Student: The target is aminopeptidase N from Photobacterium, possibly just one domain of it: MTGIPLYGCRHMDHAARLLEIDGPDFDYDNFAVVAETLLQQLGMTVVEKEANADLHVWLVDFEGCRMLLKGEHYSGQMWLEGLDSEAEETMRFLAGLLGKG

The starting binder is a nanobody: EVQLVESGGGVVQPGGSLRLSCAASGFTVSDYLMYWYRQAAGIERELIAAIWTSGTLLYVDSVKGRFTISRDNSENTMYLQMNSLRAEDTGLYYCARIAYSGEGPPPTPRGYDSWGQGTLVTVSS

Folding the sequences together gives this model.
Amino acid sequence: MTGIPLYGCRHMDHAARLLEIDGPDFDYDNFAVVAETLLQQLGMTVVEKEANADLHVWLVDFEGCRMLLKGEHYSGQMWLEGLDSEAEETMRFLAGLLGKG
Amino acid sequence: EVQLVESGGGVVQPGGSLRLSCAASGFTVSDYLMYWYRQAAGIERELIAAIWTSGTLLYVDSVKGRFTISRDNSENTMYLQMNSLRAEDTGLYYCARIAYSGEGPPPTPRGYDSWGQGTLVTVSS
């Protein structure tokens, strides 16, 4: 059976508007596969992609709410950043969809 | 040798305008995702605008319609045009570039990007 990778909310820092995500390991070459699978499960779309060295920064959208999805592959960290207080309700909702990993 | 130097801050009345500059060296501004952040006293830095290499723009709601980010490749400089300034726009303004980082704790905007020293904008009558 083809399994859908498990993703979870590792930590939500409300003051910094950072939603840390647990998910499959990724490296330089496969970040996009891991990230796109996550976004599909969250119902989010990609607007722009950028990478410099080991950091990926994607502009993503959830029902009109723009956020940044970032991944740093040396540390294996992946997270969403909310842009301002307008994102807080959406991020709380997304954290709920992810659940605890 | 990546360097970012902000300038153009100052004291301005509410409703006024300022144009901030972010002069870059060691890289070409149009080749990288670039950001503007601001920091009010007692608050963490907050992203306010960004420009992707494609030219795609991002603004937070509080500045949308009032601030314009741009870049000039001949000057290797990014700009932030700030119009209709308000008292709440007072703060230290930083430009930043997407940067390489191979280490550190859970990421923050400050942990993985290259930063300038900032330029102070004060909006008061």
């Amino acid at each position: 059976m083809t399994g859908i990778p498990l993703y979870g909310c590792r930590h939500m820092d409300h003051a910094a508007r950072l939603l840390e995500i647990d998910g499959p390991d990724f490296d330089y070459d496969n970040f996009a596969v891991v990230a796109e699978t996550l976004l599909q499960q969250l119902g989010m779309t990609v607007v722009e992609k950028e990478a410099n060295a080991d950091l990926h920064v994607w502009l993503v959208d959830f029902e009109g709410c723009r956020m940044l999805l970032k991944g740093e592959h040396y540390s294996g960290q992946m997270w969403l950043e909310g842009l301002d207080s307008e994102a807080e309700e959406t991020m709380r909702f997304l954290a709920g969809l992810l659940g605890k990993g | 040798e990546v360097q970012l130097v902000e300038s153009g801050g100052g004291v301005v009345q509410p409703g006024g305008s300022l144009r901030l500059s972010c002069a870059a060296s060691g890289f070409t501004v149009s080749d990288y995702l670039m950001y503007w952040y601001r920091q009010a006293a007692g608050i963490e830095r907050e992203l306010i605008a960004a420009i992707w290499t494609s030219g795609t723009l991002l603004y937070v709601d509080s500045v949308k319609g009032r601030f314009t980010i741009s870049r000039d490749n001949s000057e290797n400089t990014m700009y932030l045009q700030m119009n209709s300034l308000r008292a709440e726009d007072t703060g230290l303004y930083y430009c930043a570039r997407i940067a390489y980082s191979g280490e550190g704790p859970p990421p923050t905007p400050r942990g993985y990007d290259s930063w300038g020293q900032g330029t102070l904008v004060t909006v008061s009558s």

With residues numbered sequentially along each chain, rather than by an antibody scheme, how does it sit on the target?

Tutor: It lies mainly across the target's strands. In CDR1, Tyr32 rests against target Asn52, and Leu33 against target Glu50 and Val57. In CDR2, Trp52 and Leu58 cover a patch that includes target Leu59, Leu68 and Leu83, while Thr53 hydrogen-bonds to target Glu50, and Ser54 and Thr56 to target Glu48. In CDR3, Ile98 lies by target Asn52, Leu55 and Val57, and Tyr112 meets target Leu55, Glu72 and Trp79. All structures and outcomes here are computed, not measured, with each effect coming from a comparison of scores for modelled interfaces.

Student: What does L33D do in CDR1?

Tutor: It is predicted to be severely damaging. Binder Leu33 touches target Glu50 and Val57, and with aspartate the nanobody cannot be placed reliably. Putting a negative charge beside a glutamate while removing nonpolar surface is a plausible cause.

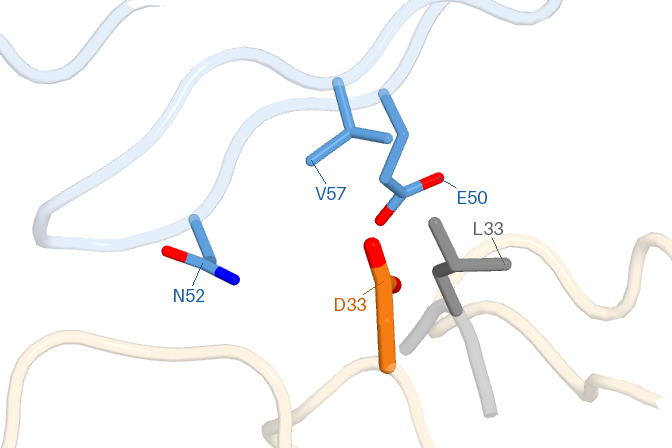
L33D near target Glu50, Asn52 and Val57, with the old side chain gray, the new one orange and target residues blue. Each close-up shows one of several predicted models, with close polar atoms joined by dashes; some don't hold up in repeat predictions, and the text doesn't count them.

Student: And S54N in CDR2 together with A99G in CDR3?

Tutor: Predicted affinity increases, and both changes carry forward in the best design so far. Binder Asn54 keeps serine's hydrogen bond to target Glu48. Binder Ala99 only grazes target Asn52 and Leu55, and glycine just brushes the latter. Elsewhere, the binder's framework gains contacts with target Ala15, Ala16 and Arg17, its Asp61 no longer sits near the like-charged target Asp84, and its Thr56 leaves target Glu48. The nanobody may settle differently, but neither change can be credited alone.

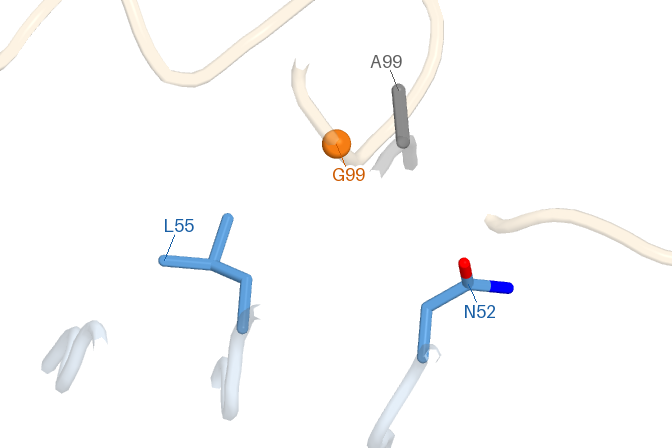
A99G beside target Asn52 and Leu55.

Student: How does L58A in CDR2 compare with that design?

Tutor: It is far inferior by the score. Binder Leu58 nestles against target Leu59 and Leu83, whereas the alanine design has no dependable binding arrangement. A methyl group is probably too small to cover this hydrophobic patch.

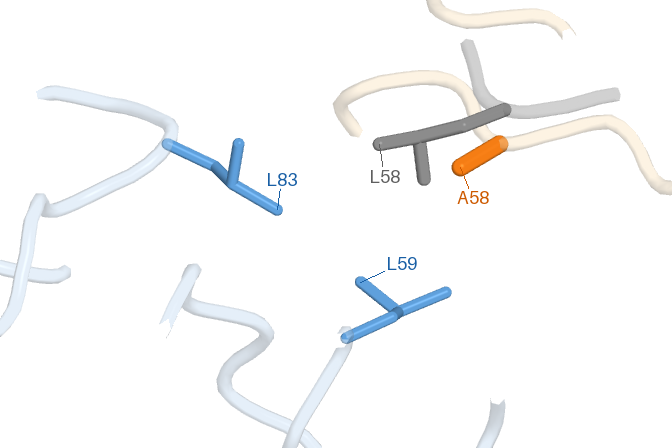
L58A with target Leu59 and Leu83.

Student: What about Y112N in CDR3?

Tutor: Predicted affinity decreases sharply. In the best design so far, binder Tyr112 lies against target Leu55, Glu72 and Trp79 and hydrogen-bonds to target Ser75. Asparagine makes no lasting contact, presumably because it lacks the ring's reach and breadth. A new contact between binder Arg110 and target Glu81 does not compensate.

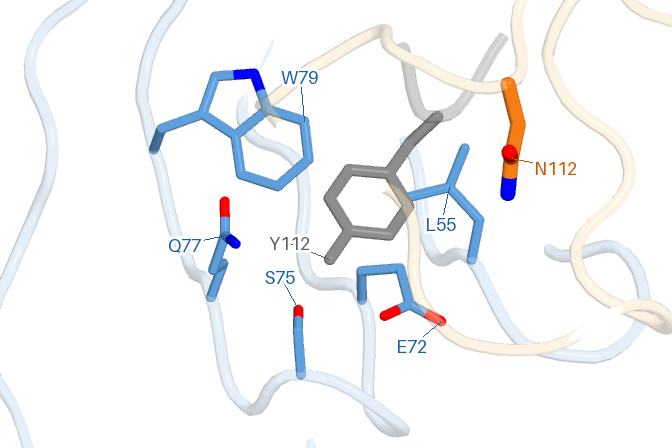
Y112N among target Leu55, Glu72, Ser75, Gln77 and Trp79.

Student: Suppose Y112W is paired with D113S next door?

Tutor: That design underperforms badly in silico. Binder Tyr112 loses its hydroxyl for a bulkier ring system, and binder Asp113 loses the charge that forms a salt bridge with target Lys70. No trustworthy complex emerges, and either change, or both, could be responsible.

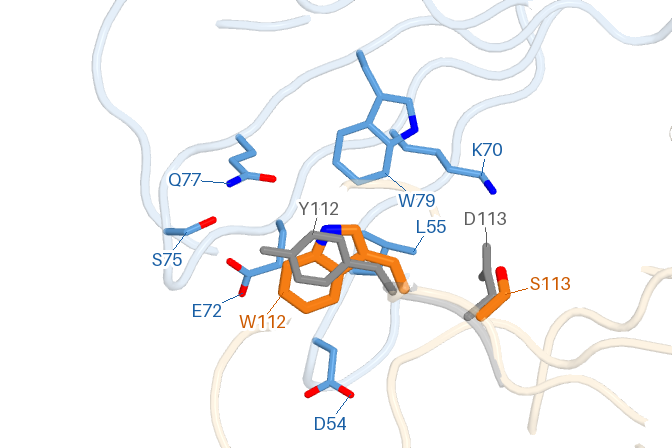
Y112W and D113S with target Asp54, Leu55, Lys70, Glu72, Ser75, Gln77 and Trp79.

Student: Back in CDR1, how does Y32H fare?

Tutor: It is predicted to be harmful. Binder Tyr32 leans on target Asn52, while histidine hydrogen-bonds to it instead. Binder Glu46 also loses its bond to the backbone of target Ser85, and binder Pro109 its contact with target Glu20. The broad ring may be worth more here than a hydrogen bond that competes with water.

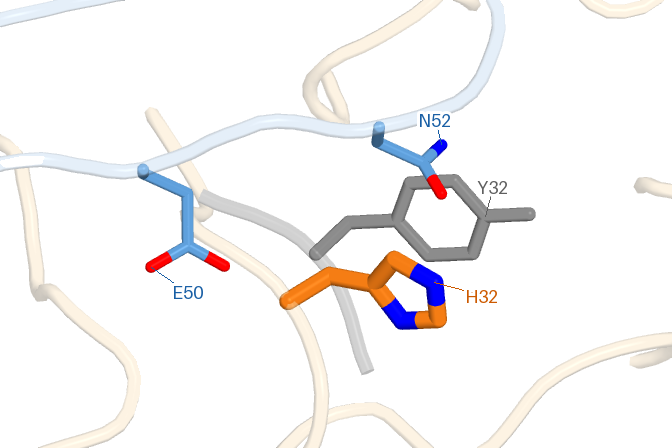
Y32H next to target Glu50 and Asn52.

Student: What happens with I98L in CDR3?

Tutor: It outperforms the best design so far in silico, so it is kept alongside S54N and A99G. Binder Leu98 touches target Asn52, Leu55 and Val57, just as isoleucine does. The gains appear elsewhere: binder Tyr35 hydrogen-bonds to target Lys70, binder Glu46 adds a hydrogen bond to target Ser85, and binder Trp52 reaches target Val57. Leucine branches farther from the backbone, which may let its surroundings fit more closely while keeping the site hydrophobic.

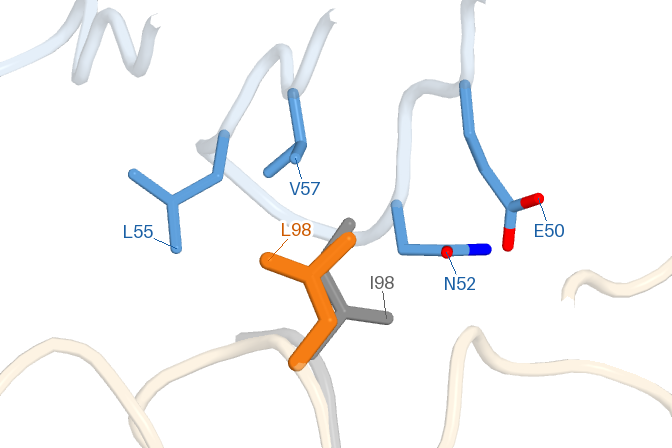
I98L with target Glu50, Asn52, Leu55 and Val57.

Student: And P109A, farther along that loop?

Tutor: The score rates it far inferior to the Leu98 design. Binder Pro109 fits against target Leu18, Glu20 and Trp79, but alanine retains only the tryptophan. Hydrogen bonds from binder Glu46 to target Ser85 and from binder Tyr112 to target Gln77 also disappear. Proline probably both supplies contact surface and holds the loop in shape.

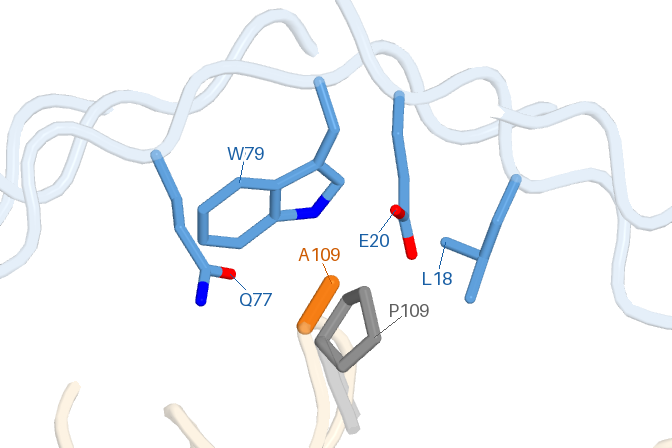
P109A near target Leu18, Glu20, Gln77 and Trp79.

Student: What does Y112R do?

Tutor: It is predicted to be very damaging. Binder Arg112 still lies against target Leu55, Glu72 and Trp79, keeps the hydrogen bond to Gln77 and even forms a salt bridge with Glu72. However, the bond to target Ser75 goes, and binder Glu46, Trp52 and Pro109 each lose some contact. Charge pairing apparently cannot replace the particular fit of tyrosine's ring and hydroxyl.

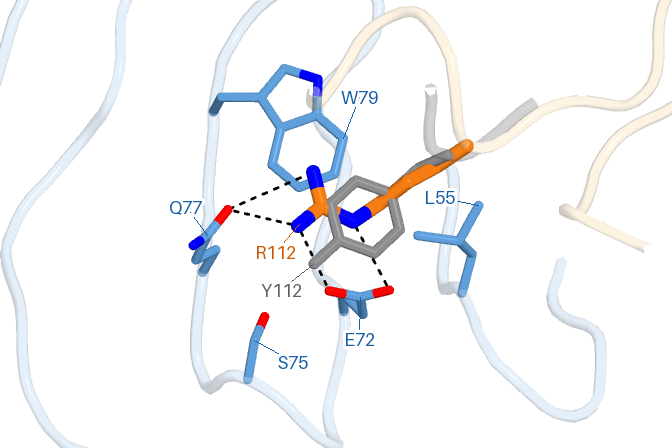
Y112R surrounded by target Leu55, Glu72, Ser75, Gln77 and Trp79.

Student: How about Y32N with L33K?

Tutor: Predicted affinity decreases steeply. Beforehand, binder Tyr32 rests on target Asn52, while binder Leu33 touches target Val57 and bonds through its backbone to target Glu50. Afterwards the placement is too uncertain to read contacts from. Making both side chains more polar may spoil the packing, though this design cannot separate their effects.

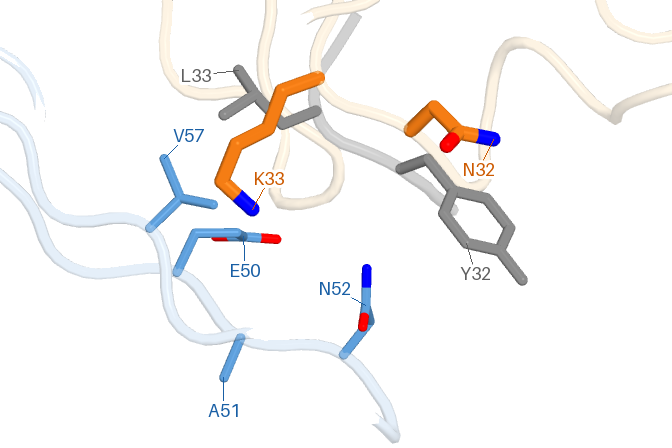
L33K and Y32N beside target Glu50, Ala51, Asn52 and Val57.

Student: In CDR2, what comes of T53N?

Tutor: It underperforms by a wide margin in silico. Binder Thr53 hydrogen-bonds to target Glu50 through both backbone and side chain. Asparagine stays in contact and keeps the backbone bond, but loses the side-chain one, and binder Glu46 loses a bond to target Ser85. Threonine's hydroxyl seems to meet the carboxylate at a distance the longer amide cannot match.

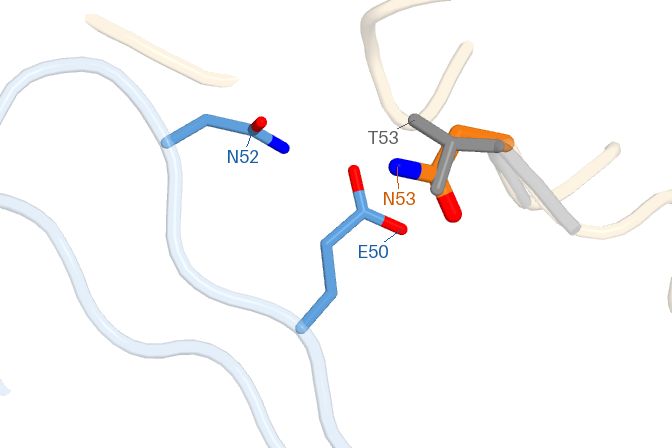
T53N with target Glu50 and Asn52.

Student: What does Y32N do by itself?

Tutor: The design is inferior by the score. Binder Asn32 gives up tyrosine's contact with target Asn52 and finds no stable replacement, and the contacts that arrive with I98L vanish too. As with histidine, this suggests that the larger ring matters. The setback is smaller than with L33K included, implying that lysine adds harm of its own.

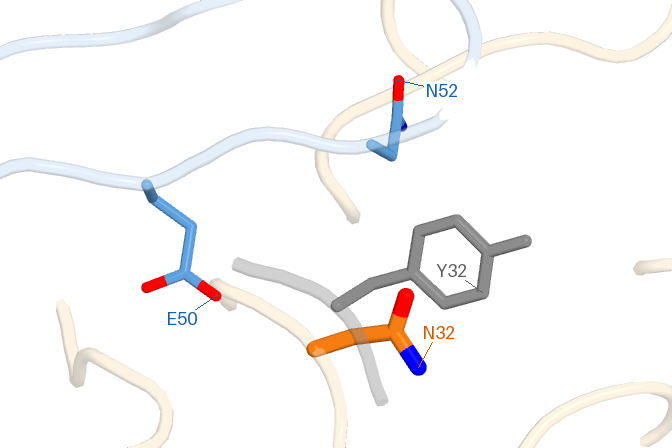
Y32N near target Glu50 and Asn52.

Student: And T53R?

Tutor: Predicted affinity decreases. Binder Arg53 forms a salt bridge with target Glu50 but loses threonine's backbone and side-chain hydrogen bonds to it. Binder Trp52 also parts from target Val57, and binder Tyr112 from target Gln77. The opposite charge may explain why arginine costs less than asparagine, yet neither reproduces threonine's bonding.

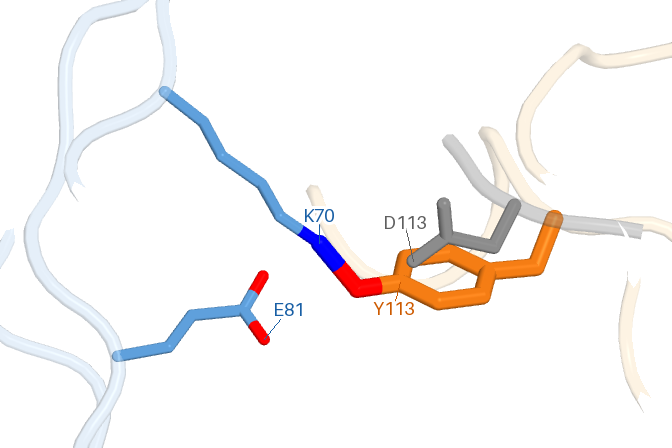
T53R alongside target Glu50, Ala51 and Asn52.

Student: What is the effect of D113Y?

Tutor: It is predicted to be highly harmful. Binder Asp113 pairs with target Lys70, and with tyrosine there the model finds no convincing way to seat the nanobody. Although aspartate also lies near the negative target Glu81, its salt bridge, its small size or both appear to outweigh that repulsion.

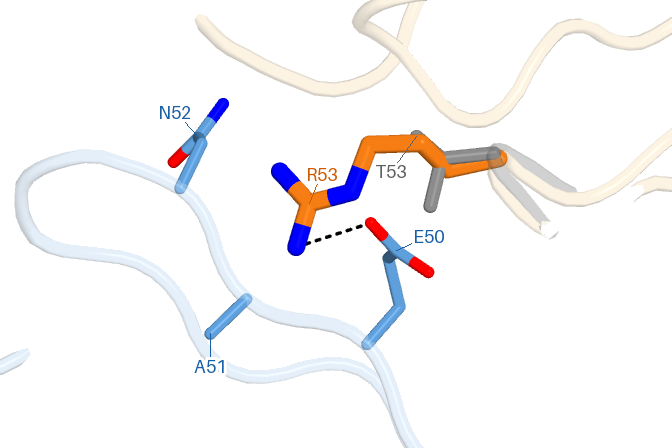
D113Y with target Lys70 and Glu81.

Student: What about D31G and Y35R together in CDR1?

Tutor: That design is greatly inferior by the score. Binder Asp31 has no persistent partner on the target, while binder Tyr35 hydrogen-bonds to target Lys70. With both changed, the modelled complex is unreliable. Arginine might repel the lysine, but glycine might also loosen the loop, so the cause stays open.

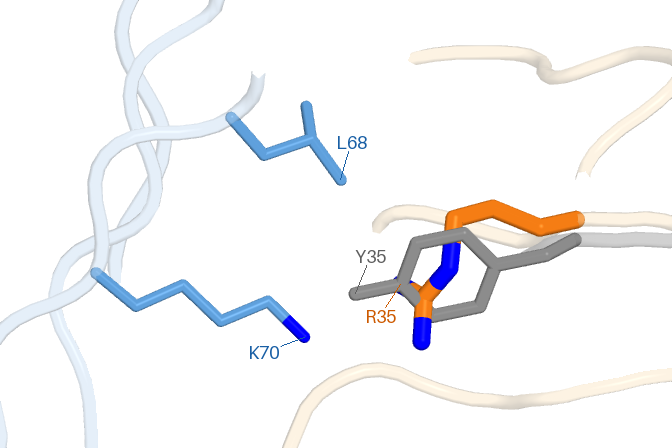
Y35R beside target Leu68 and Lys70.

Student: And L33F combined with D113W?

Tutor: The pair underperforms heavily in silico. Large aromatics replace binder Leu33, which touches target Val57, and binder Asp113, the partner of target Lys70, and no credible placement remains. Crowding and the missing charge are both possible reasons, and phenylalanine cannot be judged separately.

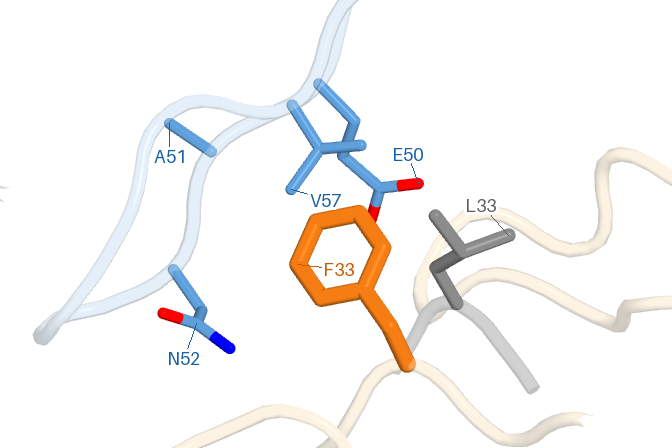
L33F near target Glu50, Ala51, Asn52 and Val57.

Student: Which design is best overall?

Tutor: The one carrying S54N, I98L and A99G. It is far superior to the start by the score, and its interface is predicted with confidence.

Its sequence is: EVQLVESGGGVVQPGGSLRLSCAASGFTVSDYLMYWYRQAAGIERELIAAIWTNGTLLYVDSVKGRFTISRDNSENTMYLQMNSLRAEDTGLYYCARLGYSGEGPPPTPRGYDSWGQGTLVTVSS

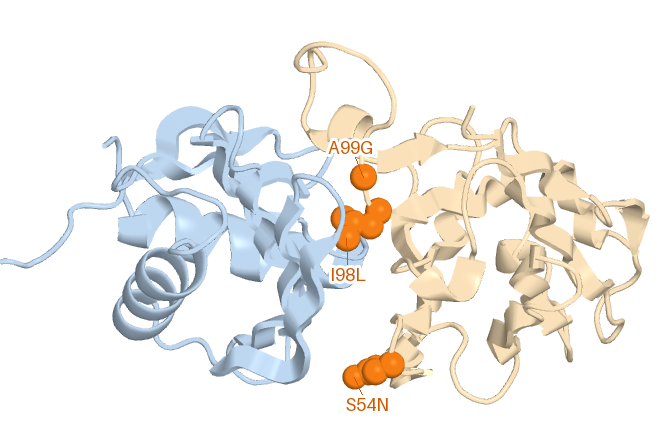
The whole final complex, with the target pale blue, the binder pale orange and the side chains that differ from the start as orange spheres.

Student: So what does this target want from a binder?

Tutor: The predictions favor close-fitting nonpolar cover for its strands. That means binder Leu58 on target Leu59 and Leu83, binder Leu33 on target Val57, and binder Pro109 on target Leu18 and Trp79. At binder position 98, facing target Leu55 and Val57, they prefer leucine to isoleucine. Tyrosine is favored at binder 32, against target Asn52, and at 112, where it combines packing with hydrogen bonds to target Ser75 and Gln77.

For the target's charges, they favor short, well-placed partners: binder Thr53 for Glu50 and binder Asp113 for Lys70. Binder Asn54 and Gly99 are supported only as a pair. Binder Tyr35, Trp52 and framework residues 44 to 47 also make contacts, though no design isolates their contribution.

The predictions argue against charge at binder 33, shrinking 32, 58 or 109, and a bulky aromatic at 113. They also discourage trading an existing fit for a new polar bond, since binder His32, Arg53 and Arg112 each gain one and still lower predicted affinity.